The target is a bacterial macro domain-containing protein.

Target sequence: MIRVVEGDITRLAVDAIVNAANSSLLGGGGVDGAIHRAAGIELKAYCQSLGGCKAGDARITPGFGLKARWVIHTVGPVWRGGDQGEPALLESCYRRCFQLAQENRIRGIAFPAISTGVYGYPKEAAARIALRVMTRHADSFEITACCFAAEDAALYRQMLRAGEFLQH

Starting binder sequence: GFDEALETVRENFGNEESLGEKAREMLRSGQVTKEILVRALEKLIKIAKSVGESEEDIEQLKRLLREFQ

In silico complex, binder last:
Amino acid sequence: MIRVVEGDITRLAVDAIVNAANSSLLGGGGVDGAIHRAAGIELKAYCQSLGGCKAGDARITPGFGLKARWVIHTVGPVWRGGDQGEPALLESCYRRCFQLAQENRIRGIAFPAISTGVYGYPKEAAARIALRVMTRHADSFEITACCFAAEDAALYRQMLRAGEFLQH
Amino acid sequence: GFDEALETVRENFGNEESLGEKAREMLRSGQVTKEILVRALEKLIKIAKSVGESEEDIEQLKRLLREFQ
């Protein structure tokens, strides 16, 4: 099942939250900064040992000070116009997150928007990719799409109501 | 060039220490001119505002911009 919430992902009581990270994994702006602040300094120290993460890939860490037991850090593409493989990289972010979640027996997973901040991915196109992958996993996971802005939550709800993802 | 400078500052957005180090390295190495870096920072400020990033994170960019003006 997919639910859409508007709120602060760091406060969610789910098994794992996804972090929209940069390739260093050492913190940044937006949701990344909020997650690091809420988890505490131990998260950054742990991430230093991982040696970074490439776009399209993901890494898993403990949640430390977060309510969530795990953080799955994924690095979305920087938007460069759409013809540099960005759609495939963004899809890979979601796919890798679900793979790590399955490997760690995670049932409940929450996602922020990935790549739609200063990375510049167009919001409607990104939401479509996110919901397509989430819908493929909705029977196996309790999925939360956690949107910071009300208009983003409305976009996700509209796409789900329209049934865009019911068929191939 | 400009596109490379912009990509670097976008990737380091919200981490003021890393952003400053990358900017100074690009100037020191000759990879970009000060004028190109200023343009990239100004562009990123516009992008960050348009997508609703926090004023605190935007102020980090403005502080760095002032260093090079």
């Amino acid at each position: 099942m997919i639910r859409v919430v508007e709120g602060d992902i760091t406060r969610l009581a789910v098994d794992a939250i996804v972090n929209a990270a940069n390739s260093s994994l050492l913190g940044g702006g937006g949701v990344d900064g909020a997650i690091h602040r809420a988890a505490g300094i131990e998260l950054k120290a742990y991430c230093q040992s991982l040696g970074g993460c490439k776009a399209g890939d993901a890494r898993i860490t403990p949640g430390f000070g977060l309510k969530a037991r795990w953080v799955i850090h994924t690095v979305g593409p920087v938007w460069r116009g759409g013809d540099q493989g960005e759609p495939a990289l963004l899809e890979s972010c979601y796919r890798r997150c679900f793979q790590l979640a399955q490997e760690n027996r995670i049932r409940g997973i929450a996602f922020p928007a990935i790549s739609t901040g200063v990375y510049g991915y167009p919001k409607e196109a990104a939401a479509r990719i996110a919901l397509r992958v989430m819908t493929r996993h909705a029977d196996s996971f309790e999925i939360t799409a956690c949107c910071f802005a009300a208009e983003d939550a409305a976009l996700y709800r509209q796409m789900l109501r329209a049934g865009e993802f019911l068929q191939h | 060039g400009f596109d490379e400078a912009l990509e670097t500052v976008r990737e380091n957005f919200g981490n003021e220490e890393s952003l400053g180090e990358k900017a100074r390295e690009m100037l020191r190495s000759g990879q970009v001119t000060k004028e190109i870096l200023v343009r990239a920072l100004e562009k990123l400020i516009k992008i960050a505002k348009s997508v609703g990033e926090s004023e605190e994170d935007i102020e980090q960019l403005k502080r760095l911009l002032r260093e090079f003006q």

All structures and binding effects described here are predicted by computation, and none has been measured.

What happens when R10M+F13Q is made in the starting binder, the first working design? The variant ranks lower. Originally, binder Arg10 in helix 1 rests against target Val78 and hydrogen-bonds to the Val118 backbone, while the binder's loop residue Phe13 covers target Gly29 and Val118 and pairs its backbone with Gly29. Losing a hydrogen-bond donor, an aromatic ring or both could be responsible, but the variant cannot be placed reliably on the target.

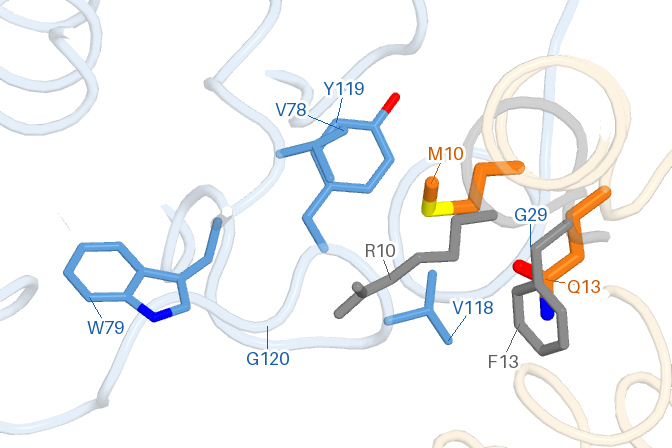
R10M+F13Q, with old side chains in gray, new ones in orange, and target residues including Gly29, Val78 and Val118 in blue. The close-ups each come from a single predicted structure, whose polar contacts are dashed; the text follows the consensus of the predictions, so the two can differ.

How does R10E+V51W fare? It is predicted to be deleterious. Glutamate cannot donate Arg10's hydrogen bond, and tryptophan may be too large where binder Val51, in helix 3, meets target Gly117 and Val118. With no dependable model of this complex, either explanation is tentative.

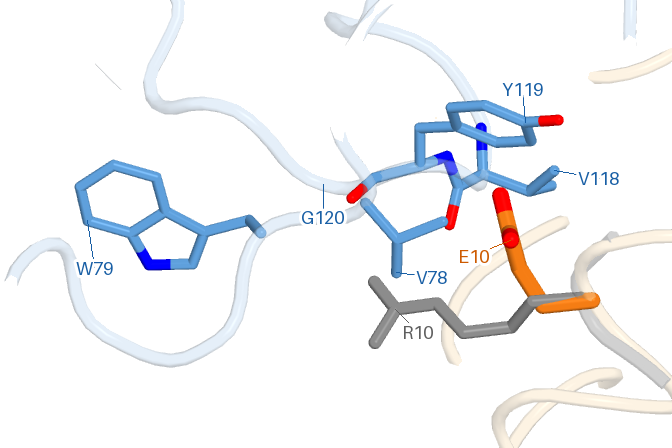
R10E laid onto the earlier design's pose, near target Val78, Val118 and Tyr119.

Does removing a charge from helix 4 with D57N matter? The substitution is predicted to be neutral. Binder Asp57 hydrogen-bonds to the backbone of target Gly30, whereas asparagine only grazes Gly29 and Gly30; elsewhere, binder Glu7 gains contact with target Arg80. The hydrogen bond seems dispensable, and the working design stays unchanged.

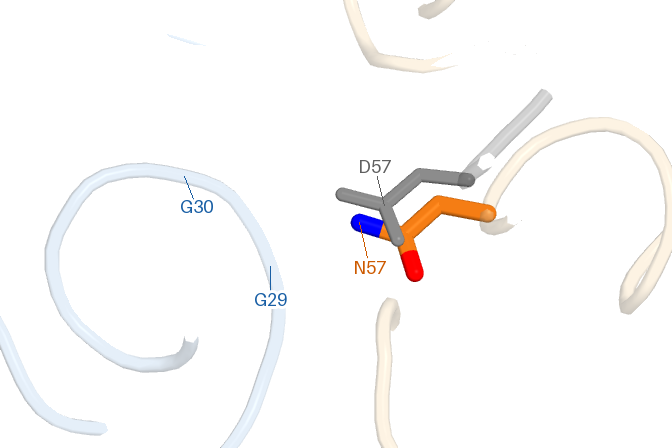
D57N beside target Gly29 and Gly30.

What does a larger side chain in helix 3, A48L, do? The modelled interaction gets weaker. Binder Ala48 just reaches target Val118, but a light contact need not mean there is space to fill. Leucine may crowd the site, although its placement is too uncertain to tell.

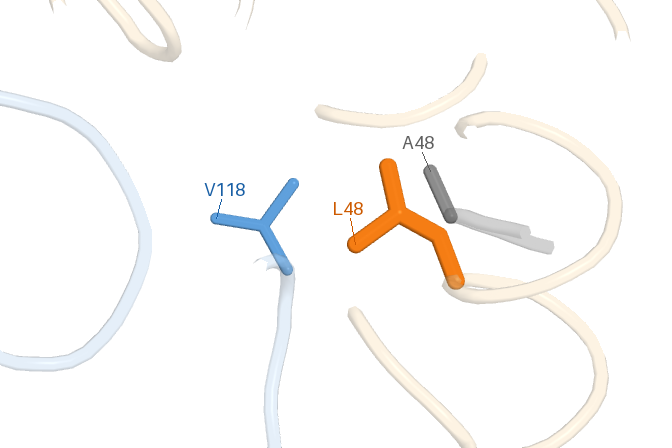
A48L beside target Val118.

And what of A48W+E53I? This design ranks lower, with no convincing bound arrangement. Both original binder residues adjoin target Val118, Glu53 doing so from a loop. Crowding at position 48 would fit both leucine and tryptophan, though the loss of Glu53 may also contribute.

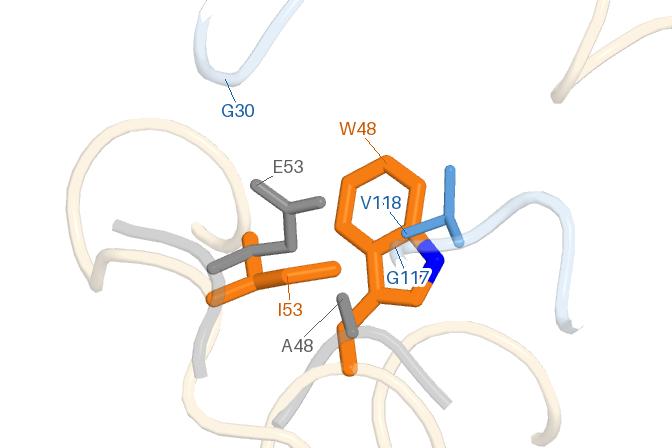
A48W+E53I laid onto the earlier design's pose, with target Gly30, Gly117 and Val118.

What follows from adding two charged residues with V51K+S54E? The modelled interaction gets much stronger. Where binder Val51 lay against target Gly117 and Val118, lysine keeps the Gly117 contact and hydrogen-bonds to the Thr116 backbone. In the adjoining binder loop, Ser54 had no steady partner, but glutamate forms a salt bridge with Arg37 on a target helix. The longer side chains seem to reach polar partners the shorter ones could not, though their contributions cannot be separated. This becomes the working design.

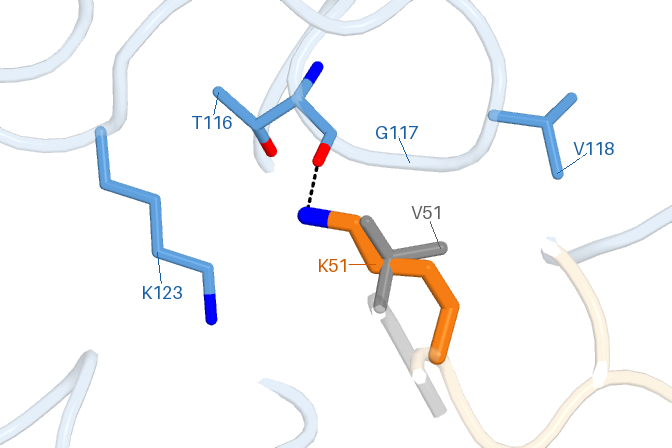
V51K with target Thr116, Gly117, Val118 and Lys123.

How does exchanging acids and amides in E7Q+N15D turn out? It ranks far lower. Binder Glu7 in helix 1 touches target Val78 and forms a salt bridge with Arg80; glutamine contacts both, but trades the charge pair for a hydrogen bond. The binder's loop residue Asn15 hydrogen-bonds to the backbone of target Gly27, whereas aspartate only skims that loop. Aspartate lacks asparagine's donor group, which may account for part of the loss.

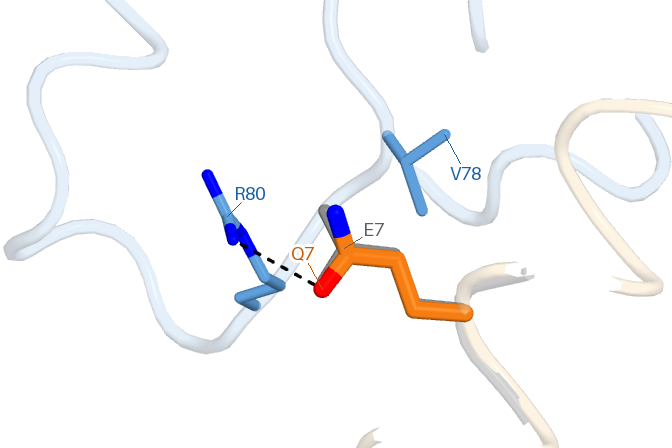
E7Q beside target Val78 and Arg80.

What is the effect of R10V+E11P in helix 1? The design ranks about the same and is not kept. Binder Val10 loses arginine's hydrogen bond but nestles against target Val78, Val118 and Tyr119. The backbone hydrogen bond at binder position 11 switches from target Tyr119 to Asn22, and binder Glu7 leaves Val78. New nonpolar contacts may offset the losses.

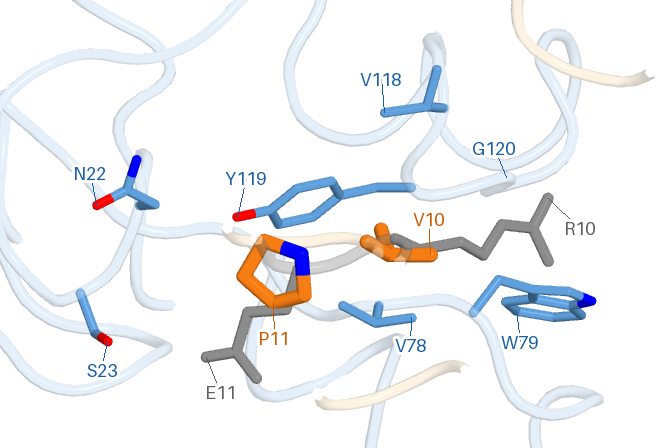
R10V+E11P among target Asn22, Val78, Val118 and Tyr119.

Does R10K, which preserves the positive charge, make a difference? It is predicted to be strongly beneficial and joins the working design. Lysine retains the hydrogen bond to the backbone of target Val118 and now leans on that residue instead of Val78, while binder Glu11 loses its backbone bond to target Tyr119. The slimmer side chain may fit this loop better, but the contacts do not explain so large a gain.

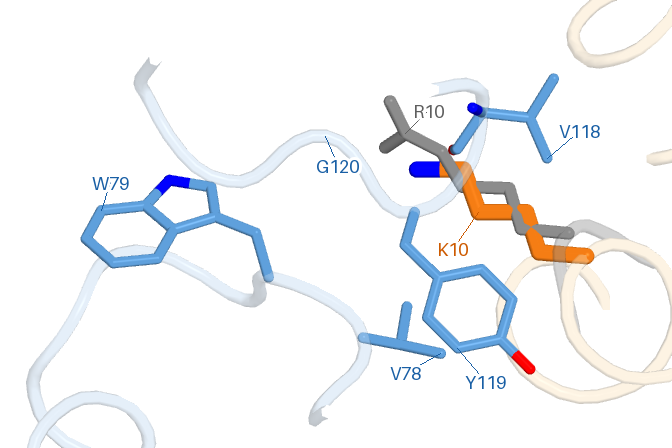
R10K with target Val78, Val118 and Tyr119.

What if arginine returns alongside a helix 4 substitution, in K10R+D57L? The modelled interaction gets much weaker. Binder Arg10 shifts back toward target Val78, and Leu57, like the aspartate it replaces, scarcely meets the target. Binder Phe13 and Asn15 lose their hydrogen bonds to target Gly29 and Gly27. New ones, from binder Glu11 to target Tyr119 and binder Glu53 to target Gly30, apparently do not compensate.

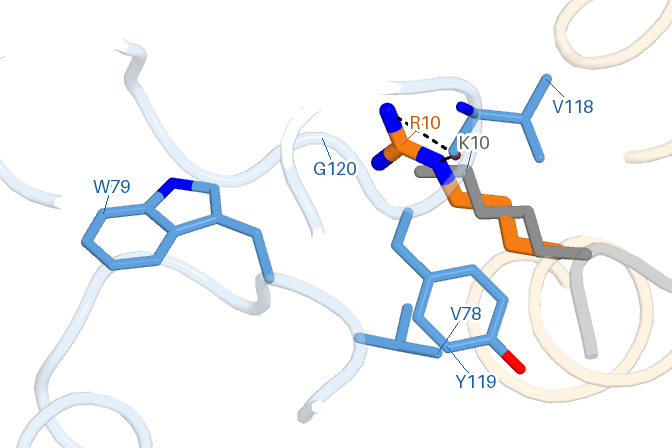
K10R near target Val78, Val118 and Tyr119.

How does the pairing K10R+E11S compare with the working design? It ranks far lower. Arginine again lies on target Val78, while binder position 11 exchanges its Val78 contact for a backbone bond to Tyr119, and binder Glu53 gains a bond to target Gly30. This time the Phe13 and Asn15 bonds survive. Together with the isolated R10K result, that points to arginine as a cost in both pairs.

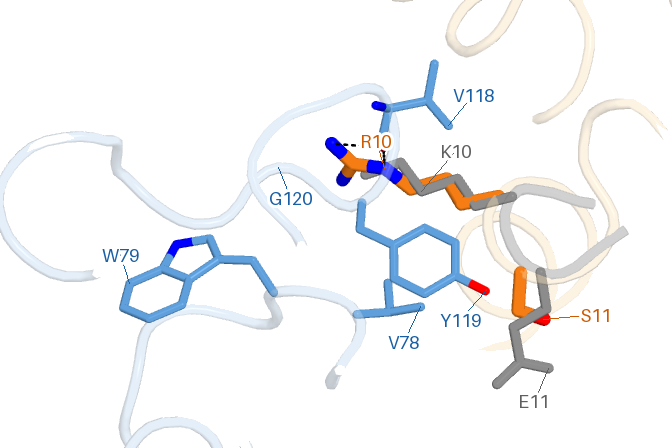
K10R+E11S with target Val78, Val118 and Tyr119.

What comes of two nonpolar substitutions, E7V+S18L? The variant ranks higher and becomes the working design. Binder Val7 gives up the salt bridge to target Arg80 but sits against both Arg80 and Val78. In helix 2, Leu18 brushes target Ser24, where serine had no lasting contact, and binder Glu11 regains its backbone bond to target Tyr119. Nonpolar packing may make up for the charge pair, though neither substitution is tested alone.

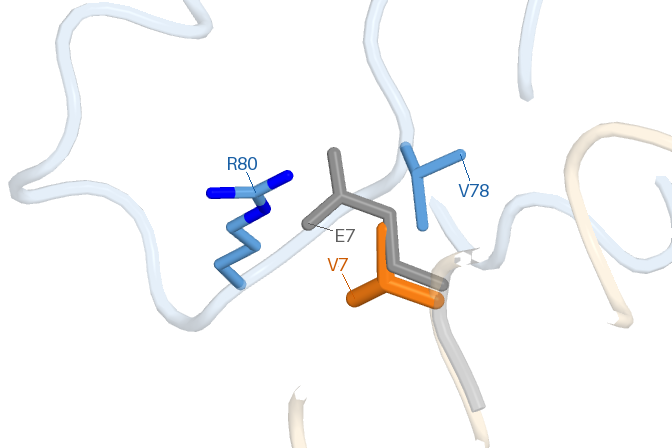
E7V beside target Val78 and Arg80.

How does another nonpolar pair, K10L+A48V, perform? It is predicted to be strongly deleterious. Locally little changes: binder Leu10 contacts target Val78 and Val118, as lysine does in the working design, and Val48 remains at the fringe of Val118. However, binder Leu44 loses contact with Val118, and Lys51 loses its bond to target Thr116. Extra bulk at position 48 may displace helix 3, but removing Lys10 could matter too.

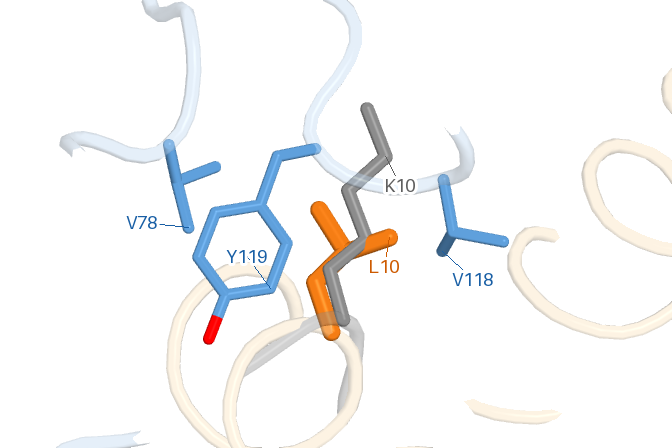
K10L with target Val78, Val118 and Tyr119.

What happens when L44Q puts a polar side chain in helix 3? The modelled interaction gets weaker. Binder Leu44 presses against target Val118, which glutamine hardly reaches, and binder Lys10 swaps its packing there for a hydrogen bond to the backbone. This single substitution suggests that Val118 is best served by nonpolar cover.

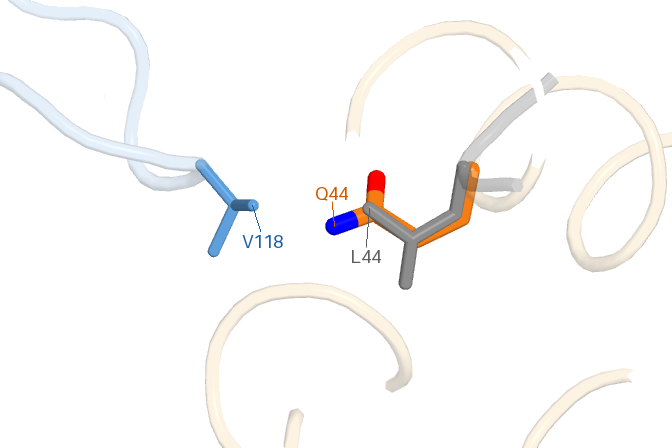
L44Q beside target Val118.

Where does N15D+A23L rank? Lower than the working design. Aspartate again loses the hydrogen bond to target Gly27, while binder position 23 in helix 2 has no steady target contact before or after. Binder Glu54 recovers its salt bridge with target Arg37, which had lapsed. Both designs containing N15D rank lower, making it the likelier cause, though an effect of Leu23 on the fold remains possible.

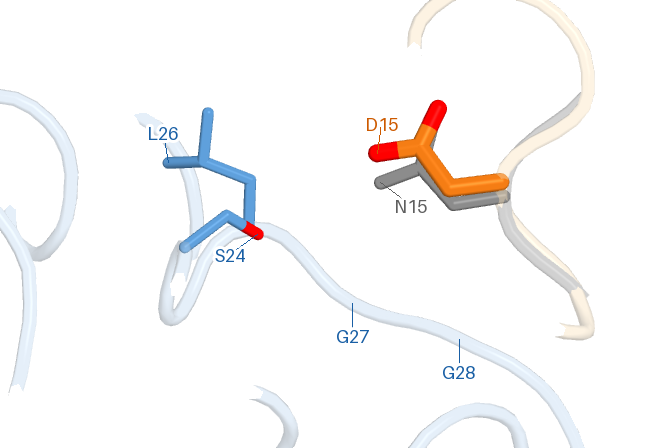
N15D near target Ser24, Leu26, Gly27 and Gly28.

What does V7R+G14A do? The pair is predicted to be deleterious. Binder Arg7 keeps valine's contacts but brings a positive charge close to target Arg80. In the binder loop, Ala14 sits more firmly on target Gly28 than glycine did, yet binder Glu11, Phe13 and Asn15 all lose their hydrogen bonds to the target. Repulsion or a shifted loop may outweigh a new salt bridge from binder Glu4 to Arg80 and a restored bond from binder Lys10 to target Val118.

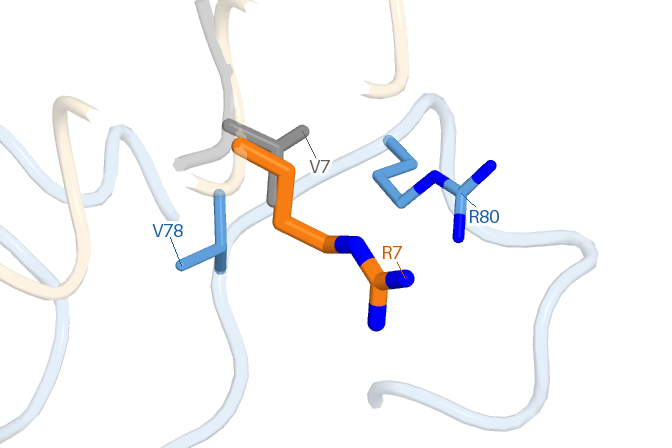
V7R beside target Val78 and Arg80.

The best design overall carries E7V+R10K+S18L+V51K+S54E. It ranks far higher than the start, and its interface is predicted with confidence.

Final binder sequence: GFDEALVTVKENFGNEELLGEKAREMLRSGQVTKEILVRALEKLIKIAKSKGEEEEDIEQLKRLLREFQ

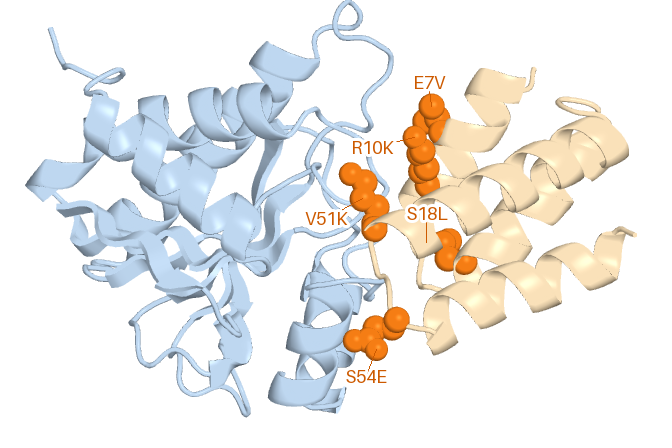
The whole final complex, with the target in pale blue, the binder in pale orange and the side chains that differ from the start as orange spheres.

The predictions favor a binder that surrounds target Val118 and hydrogen-bonds to the backbone of the nearby loops. Binder Lys10, Phe13, Leu44, Ile47 and Glu53 enclose that valine, and the clearest preferences are for lysine over arginine at position 10 and leucine over glutamine at 44. The side chains of binder Asn15 and Lys51 bond to target Gly27 and Thr116, while the backbones of binder Glu11 and Phe13 engage target Tyr119 and Gly29. A compact valine at binder position 7 appears to suit target Val78 and Arg80. Support for Val7, Leu18, Lys51 and Glu54 comes only from paired substitutions, and the Glu54 salt bridge comes and goes.

The predictions argue against enlarging binder Ala48 or making position 44 polar. More tentatively, they disfavor aspartate at 15, a positive charge facing target Arg80, and changes to the binder's Phe13 and Gly14 that could disturb their loop's backbone pairing with the target.